Mutations in a nanobody designed against 6-carboxy-5,6,7,8-tetrahydropterin synthase

The sequence of the bacterial target was: MSYTIKIRQRFSAAHFLRSYKGKCESIHGHNYIVEVCLRGDKLKKIGLLYDFNEVKEAIKKILPDHQLLNKTLSFNPTCENLARYFYDKLKKNYPVTKVTVWETLDTGAEYEE

The starting nanobody, numbered sequentially along its chain rather than by an antibody scheme, was: QVQLQESGGGLVQAGGSLRLSCAGSGRTSEIFLMAWFRQAPGKEREFVSSILVENDLTVYRDSVKGRFTIARDNAANAVYLQMNSLKPEDTAVYYCAALLPFGTDFYWGQGTQVTVSS

Folding the sequences together gives this model.
Amino acid sequence: MSYTIKIRQRFSAAHFLRSYKGKCESIHGHNYIVEVCLRGDKLKKIGLLYDFNEVKEAIKKILPDHQLLNKTLSFNPTCENLARYFYDKLKKNYPVTKVTVWETLDTGAEYEE
Amino acid sequence: QVQLQESGGGLVQAGGSLRLSCAGSGRTSEIFLMAWFRQAPGKEREFVSSILVENDLTVYRDSVKGRFTIARDNAANAVYLQMNSLKPEDTAVYYCAALLPFGTDFYWGQGTQVTVSS
Repeated sequence: MSYTIKIRQRFSAAHFLRSYKGKCESIHGHNYIVEVCLRGDKLKKIGLLYDFNEVKEAIKKILPDHQLLNKTLSFNPTCENLARYFYDKLKKNYPVTKVTVWETLDTGAEYEE
Repeated sequence: QVQLQESGGGLVQAGGSLRLSCAGSGRTSEIFLMAWFRQAPGKEREFVSSILVENDLTVYRDSVKGRFTIARDNAANAVYLQMNSLKPEDTAVYYCAALLPFGTDFYWGQGTQVTVSS
């Protein structure tokens, strides 16, 4: 028996698109939604798996908010790559099972192991 | 809620220089990126340069790199585009643009005409 908690955070960032030849052709902004799933089987005495505010602050610290993602990150900032990146960063300290990144209300990607 | 006004356009001979200015008013403290785009007659609007407010990190379209310099003045809520070694293909209406958090689109200025004669 296990519990899963879910936390959503938003951040805003820009990224540029490159042509097939690698040249910068345009720049776009997105309002990203990041959902993080944590799993555990033991609650604290007060009935919590984790303090939501504590987890939200940990997520907030790794989000590249107000950044140009192509310059801040060492990889092409697709939703797929962002989801994996946030998963790997958070997994170091939390039992993360899944990270989902939405670049619009309608389109997104998720990573789970 | 952001108003952008460009200035500094005009007619210049090939090889010459112009400096474009963009003044912002309204909710300018929330802007996190400023940019220049341009549109030539019959073509789609294209990216020219951008500057990140947090650390002044710049990006340039490859065709203008080394010739154009974007800079901003935080105290004046302004962004500038220094255009050197101008070519006839740089002829366009130049637009200032701004991104705010949690908005989906750029805010746009009215544009300023740049004409480079041979």

The site comprised target strand residues R10, S12 to A14, F16 and E25 to N31, loop residues K23, C24 and H66 to L68, and helical K71. Initially the binder's CDR3 lay along the strands, CDR1 touched target S12, A13 and H66, CDR2 reached F16, Q67, L68 and K71, and the framework met K23, C24, S26 and I27. All structures and binding effects described here came from computation, not experiment. Each round mutated the best design so far, called the reference.

1. The first round made three mutations in CDR3: L99->F, P101->T and F102->Y. L99 had rested on target G29 and P101 on H66, while F102 lay against R10 and N31, with backbone hydrogen bonds to S12 and N31. The variant ranked better and became the reference. F99 additionally reached target H30, T101 hydrogen-bonded to H66, and Y102 added F11. Framework F47 gained target E25 and binder S50 gained I27, although E54 lost its hydrogen bond to Q67. Broader aromatic coverage and a new polar contact may both have helped, but no mutation could be credited individually.

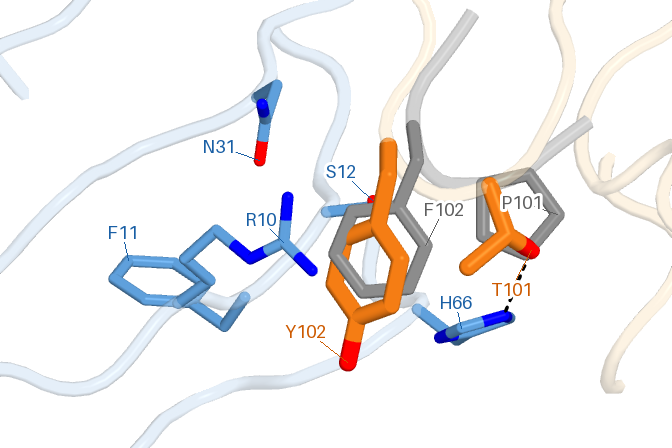
F102->Y and P101->T near target R10, F11, S12, N31 and H66, with old side chains gray, new ones orange and target residues blue. These views use one predicted model apiece and draw its polar contacts as dashes; the discussion ignores those that don't recur across predictions.

2. E54->S in CDR2 was paired with G103->H in CDR3. E54 had only grazed target H66 and Q67, and G103 had brushed H30 and N31. Predicted affinity was lower, and the reference stood. Yet S54 hydrogen-bonded to the backbone of target H66, and the backbone of H103 bonded to N31. These gains left the decline unexplained.

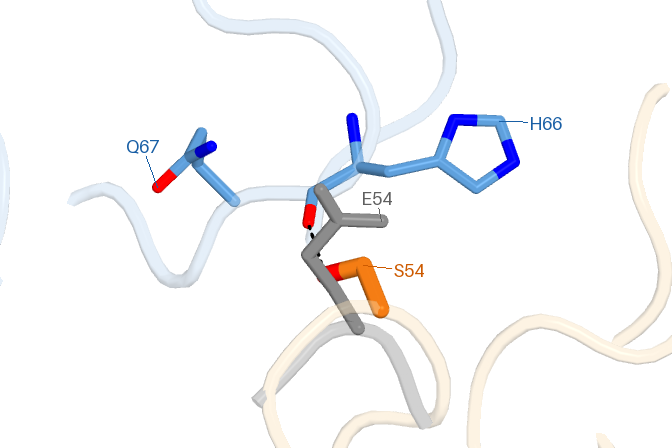
E54->S beside target H66 and Q67.

3. This round combined V59->T in CDR2 with Y102->L and F106->G in CDR3. V59 had leaned on target F16, Y102 had covered R10, F11 and N31, and F106 had scarcely reached I27. The variant came out far behind in the prediction and was dropped. It had no reliable placement on the target. Putting a hydroxyl beside target F16 or removing two aromatic rings could each have been costly.

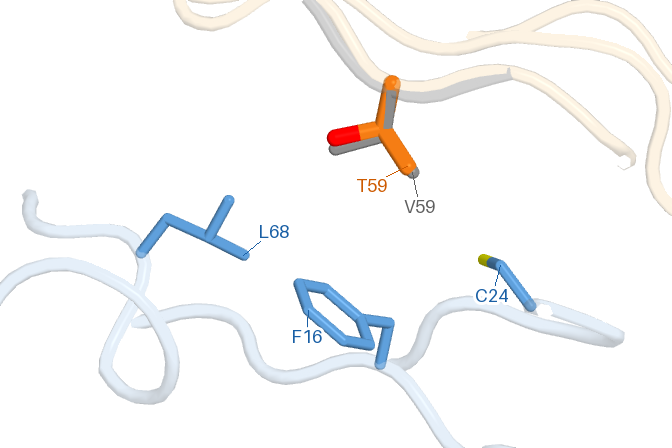
V59->T, laid onto the earlier design's pose, with target F16, C24 and L68.

4. F32->L in CDR1 was introduced with E54->D and F106->I. The F32 ring had sat against target S12, A13 and H66, whereas E54 (near H66 and Q67) and F106 (near I27) made only marginal contact. By the model, the variant was much less likely to bind, and it was discarded. No dependable complex emerged. The smaller side chain at 32 may have contributed, though all three positions lost bulk together.

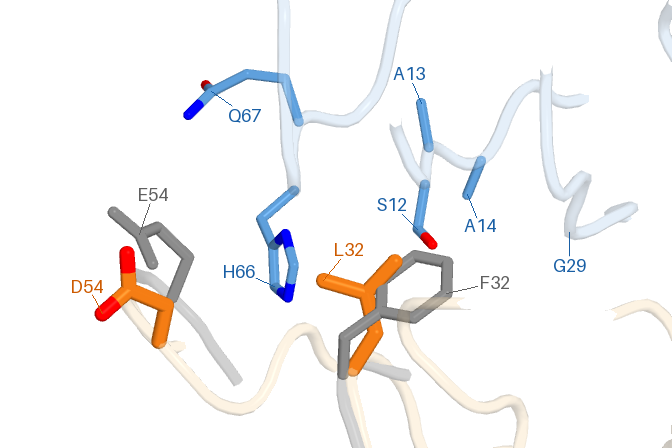
F32->L and E54->D, laid onto the earlier design's pose, with target S12 to A14, G29, H66 and Q67.

5. L52->A shortened a CDR2 side chain that had rested against target Q67. This variant was expected to be a much weaker binder, so leucine stayed. The model could not settle on a bound arrangement. Because the mutation came alone, it suggested that leucine supplied nonpolar bulk against this target loop that a methyl group could not replace.

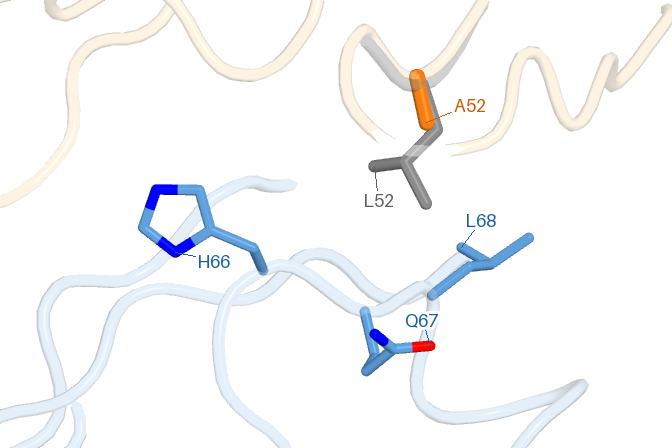
L52->A, laid onto the earlier design's pose, beside target H66, Q67 and L68.

6. V53->P in CDR2 accompanied G103->A in CDR3. V53 had no consistent target contact, and G103 lay at the fringe of target H30 and N31. The pair came out ahead in the prediction and was carried forward. P53 still made no lasting contact, while the A103 backbone hydrogen-bonded to target N31. Binder F32 gained target G29, L33 gained A14 and E54 gained H66; F99 lost H30, and T101 lost its hold on H66. Both mutations restrict backbone motion and may have steadied the loops. The N31 bond alone was an unlikely explanation, since H103 had also formed it.

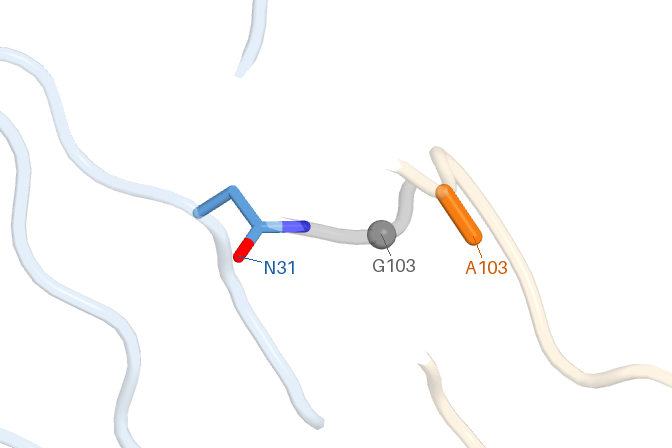
G103->A beside target N31.

7. The next mutations were L52->W, F99->T and F106->N. L52 now touched both Q67 and L68 of the target, F99 lay on G29, and F106 remained at the edge of I27. The variant ranked far worse and was set aside. Its position on the target was uncertain. Tryptophan may have crowded the target loop, or threonine may have left G29 uncovered, since a glycine offers an exposed backbone on which a flat ring can lie.

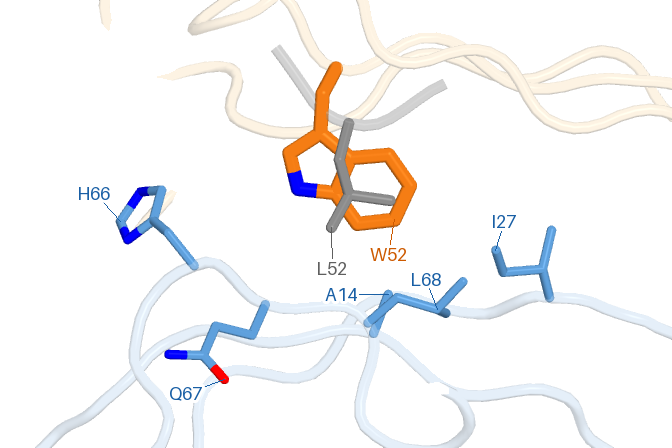
L52->W with target A14, I27, H66, Q67 and L68.

8. F32->L and L33->Y in CDR1 were joined by T101->S in CDR3. F32 had spanned target S12, A13, G29 and H66, L33 had contacted A14 and I27, and T101 had lightly touched S12, N31 and H66. Predicted affinity fell steeply, leaving the reference unchanged. No convincing binding mode was found. Moving the aromatic ring from 32 to 33 may have fitted the strands poorly, but the individual effects were unresolved.

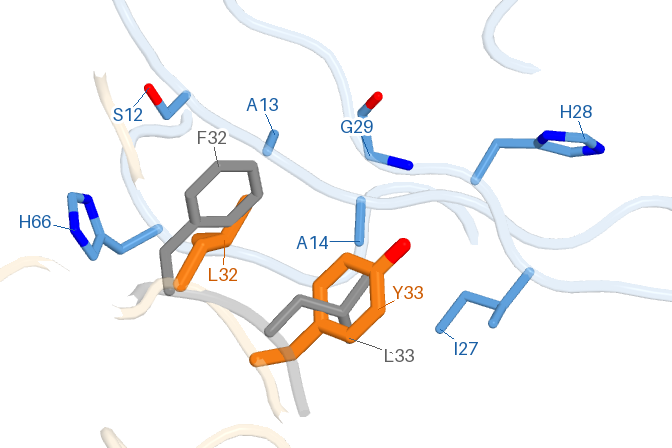
F32->L and L33->Y with target S12 to A14, I27 to G29 and H66.

9. L52->W, L57->F and F106->Y placed a new aromatic side chain at each position. L52 had met target Q67 and L68, L57 had met L68 and K71, and F106 had hardly touched I27. The model judged this variant far less likely to bind, and it was not kept. It could not be docked with confidence. W52 was shared with round 7, making crowding there a plausible but unisolated cause.

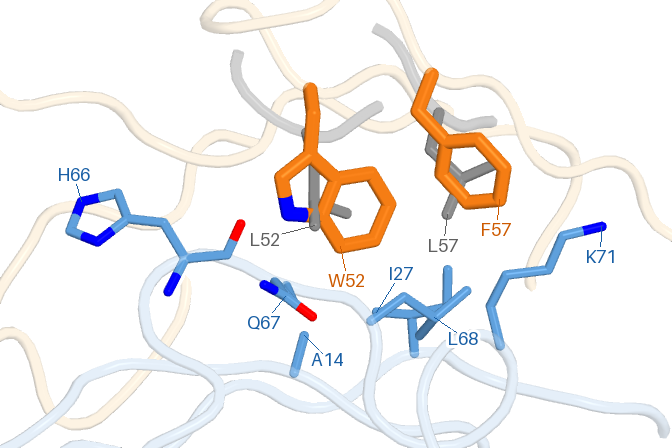
L52->W and L57->F with target A14, I27, H66 to L68 and K71.

10. F32->P and L33->M in CDR1 were tried with N55->I in CDR2. F32 had covered target S12, A13, G29 and H66, L33 had lain on A14 and I27, and N55 had skimmed Q67. A much weaker binder was predicted, and the reference was retained. The modelled complex was too uncertain to interpret. Proline removes the aromatic ring and constrains the backbone, which could have disturbed CDR1, though the other mutations might also have mattered.

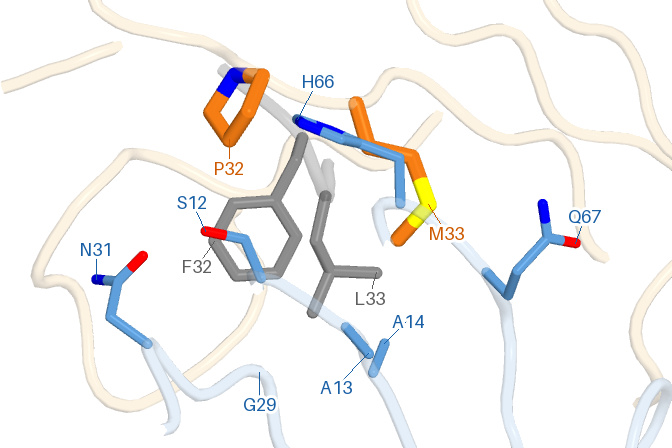
F32->P and L33->M with target S12 to A14, G29, N31, H66 and Q67.

11. T58->E altered a CDR2 residue that made no sustained contact with the target. Predicted affinity was about the same, and threonine was kept. E58 likewise stayed clear of the target, so its negative charge probably found neither a partner nor an obstacle there.

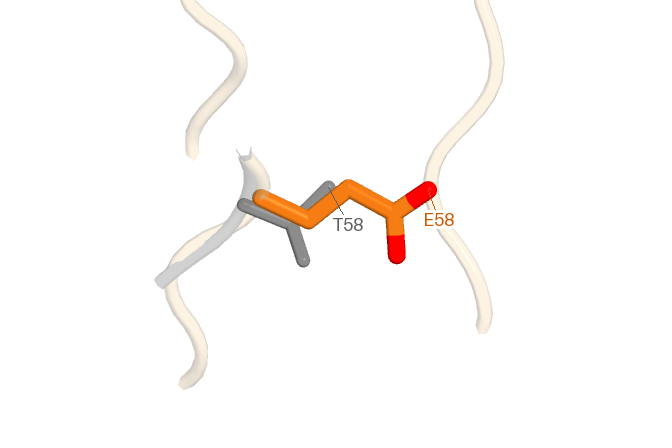
T58->E, with no target residue near enough to be drawn.

12. L33->I in CDR1 was combined with L100->Y and A103->G in CDR3. L33 had rested on target A14 and I27, while L100 and A103 each bonded to N31 through the backbone. The variant fell far behind in the prediction and was abandoned. No trustworthy bound structure resulted. Branching next to the backbone at 33, extra bulk at 100 or renewed flexibility at 103 could each have been responsible.

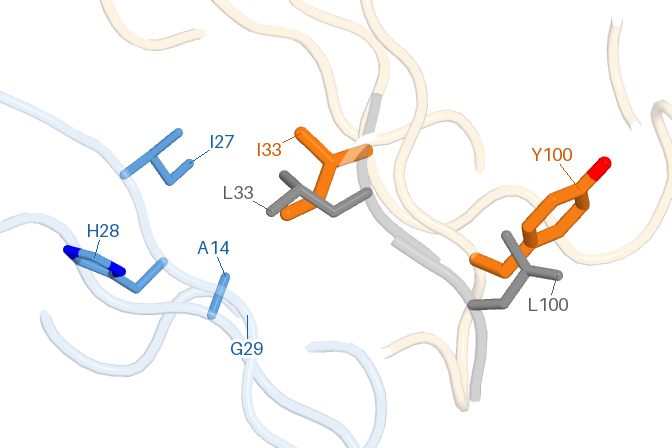
L33->I and L100->Y with target A14, I27, H28 and G29.

13. L100->N changed a CDR3 residue whose contact with the target was a backbone hydrogen bond to N31. The variant was expected to be a stronger binder and became the reference. N100 preserved that bond, and neighbouring T101 gained a backbone hydrogen bond to target R10. The benefit therefore seemed indirect: a small polar side chain may have suited the loop's conformation better than leucine.

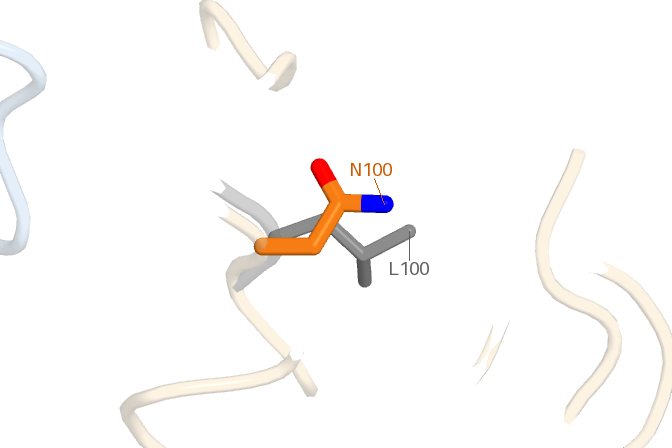
L100->N, with no target residue close enough to appear.

14. F32->L was now made alone, replacing the CDR1 ring that lay across target S12, A13, G29 and H66. It ranked worse, and phenylalanine remained. L32 kept three of those partners but lost target G29, while T101 picked up contact with S12. Leucine apparently lacked the ring's reach. The decline was milder than in rounds 4 and 8, suggesting that the accompanying mutations had also mattered there.

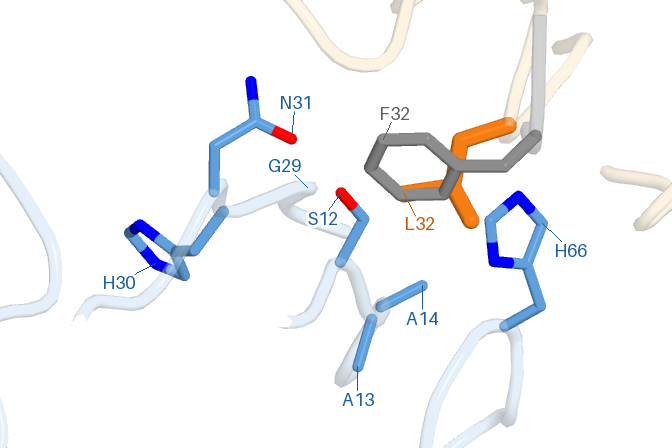
F32->L with target S12 to A14, G29 to N31 and H66.

15. L57->Y enlarged the CDR2 side chain lying against target L68 and K71. The variant came out level in the prediction, so the reference did not change. Y57 touched the same two residues. Either side chain could presumably cover the target leucine and the nonpolar stem of the lysine.

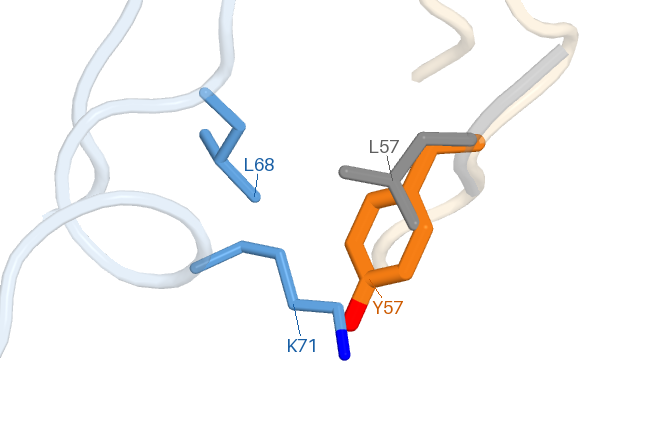
L57->Y beside target L68 and K71.

16. N100->L, T101->D and A103->G were made together in CDR3. All three original residues had formed backbone hydrogen bonds to target N31, and T101 another to R10. Predicted affinity was far lower, and the variant was rejected. L100 and G103 retained their bonds, but D101 bonded to target S12 and H66 instead. Binder Y102 gained contact with target R10 and a backbone bond to N31, while L57 lost K71. Undoing the asparagine probably contributed, given round 13; the aspartate and glycine could not be assessed separately.

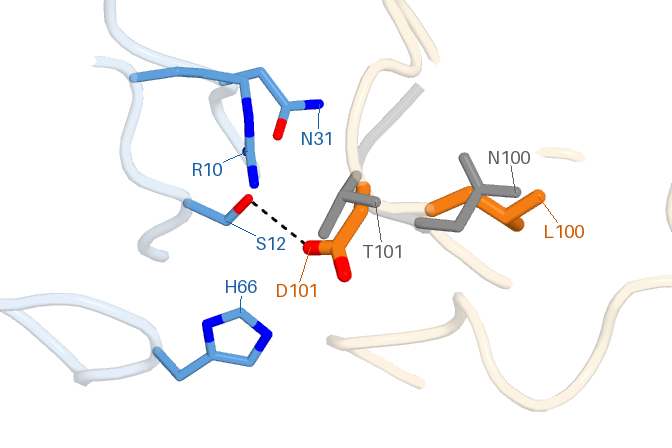
T101->D and N100->L with target R10, S12, N31 and H66.

The best design overall was that of round 13, carrying V53->P, L99->F, L100->N, P101->T, F102->Y and G103->A. It ranked far better than the start, and its interface was predicted with moderate confidence.

Its sequence was: QVQLQESGGGLVQAGGSLRLSCAGSGRTSEIFLMAWFRQAPGKEREFVSSILPENDLTVYRDSVKGRFTIARDNAANAVYLQMNSLKPEDTAVYYCAAFNTYATDFYWGQGTQVTVSS

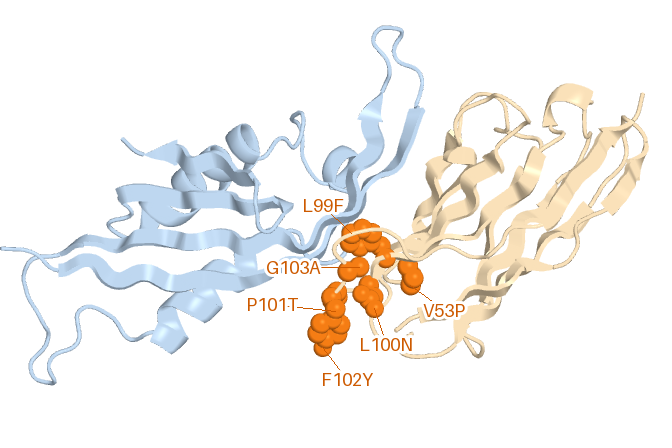
The final complex, with the target pale blue, the binder pale orange and side chains that differ from the start as orange spheres.

Against this target, the predictions favored nonpolar coverage of the strands together with backbone hydrogen bonding from CDR3. Binder F32 and F99 laid rings over target G29, while L33, F37, F47 and S50 gathered around I27, and V59 covered F16. The backbones of binder residues 100, 101 and 103 engaged target N31, with 101 also reaching R10. Asparagine was preferred to leucine at 100. F99, T101, Y102, P53 and A103 were supported only in combination, and Y102 was not among the final design's steady contacts.

At target Q67 and L68, the predictions favored a medium-sized hydrophobic side chain, leucine, at binder position 52. Position 57 accepted leucine or tyrosine, and 58 tolerated glutamate. The clearest things to avoid were shrinking L52 to alanine and exchanging the F32 ring for leucine. Tryptophan at 52, replacements of L33 or F106, and a return to glycine at 103 appeared only in much lower-ranked combinations, so those warnings were less certain.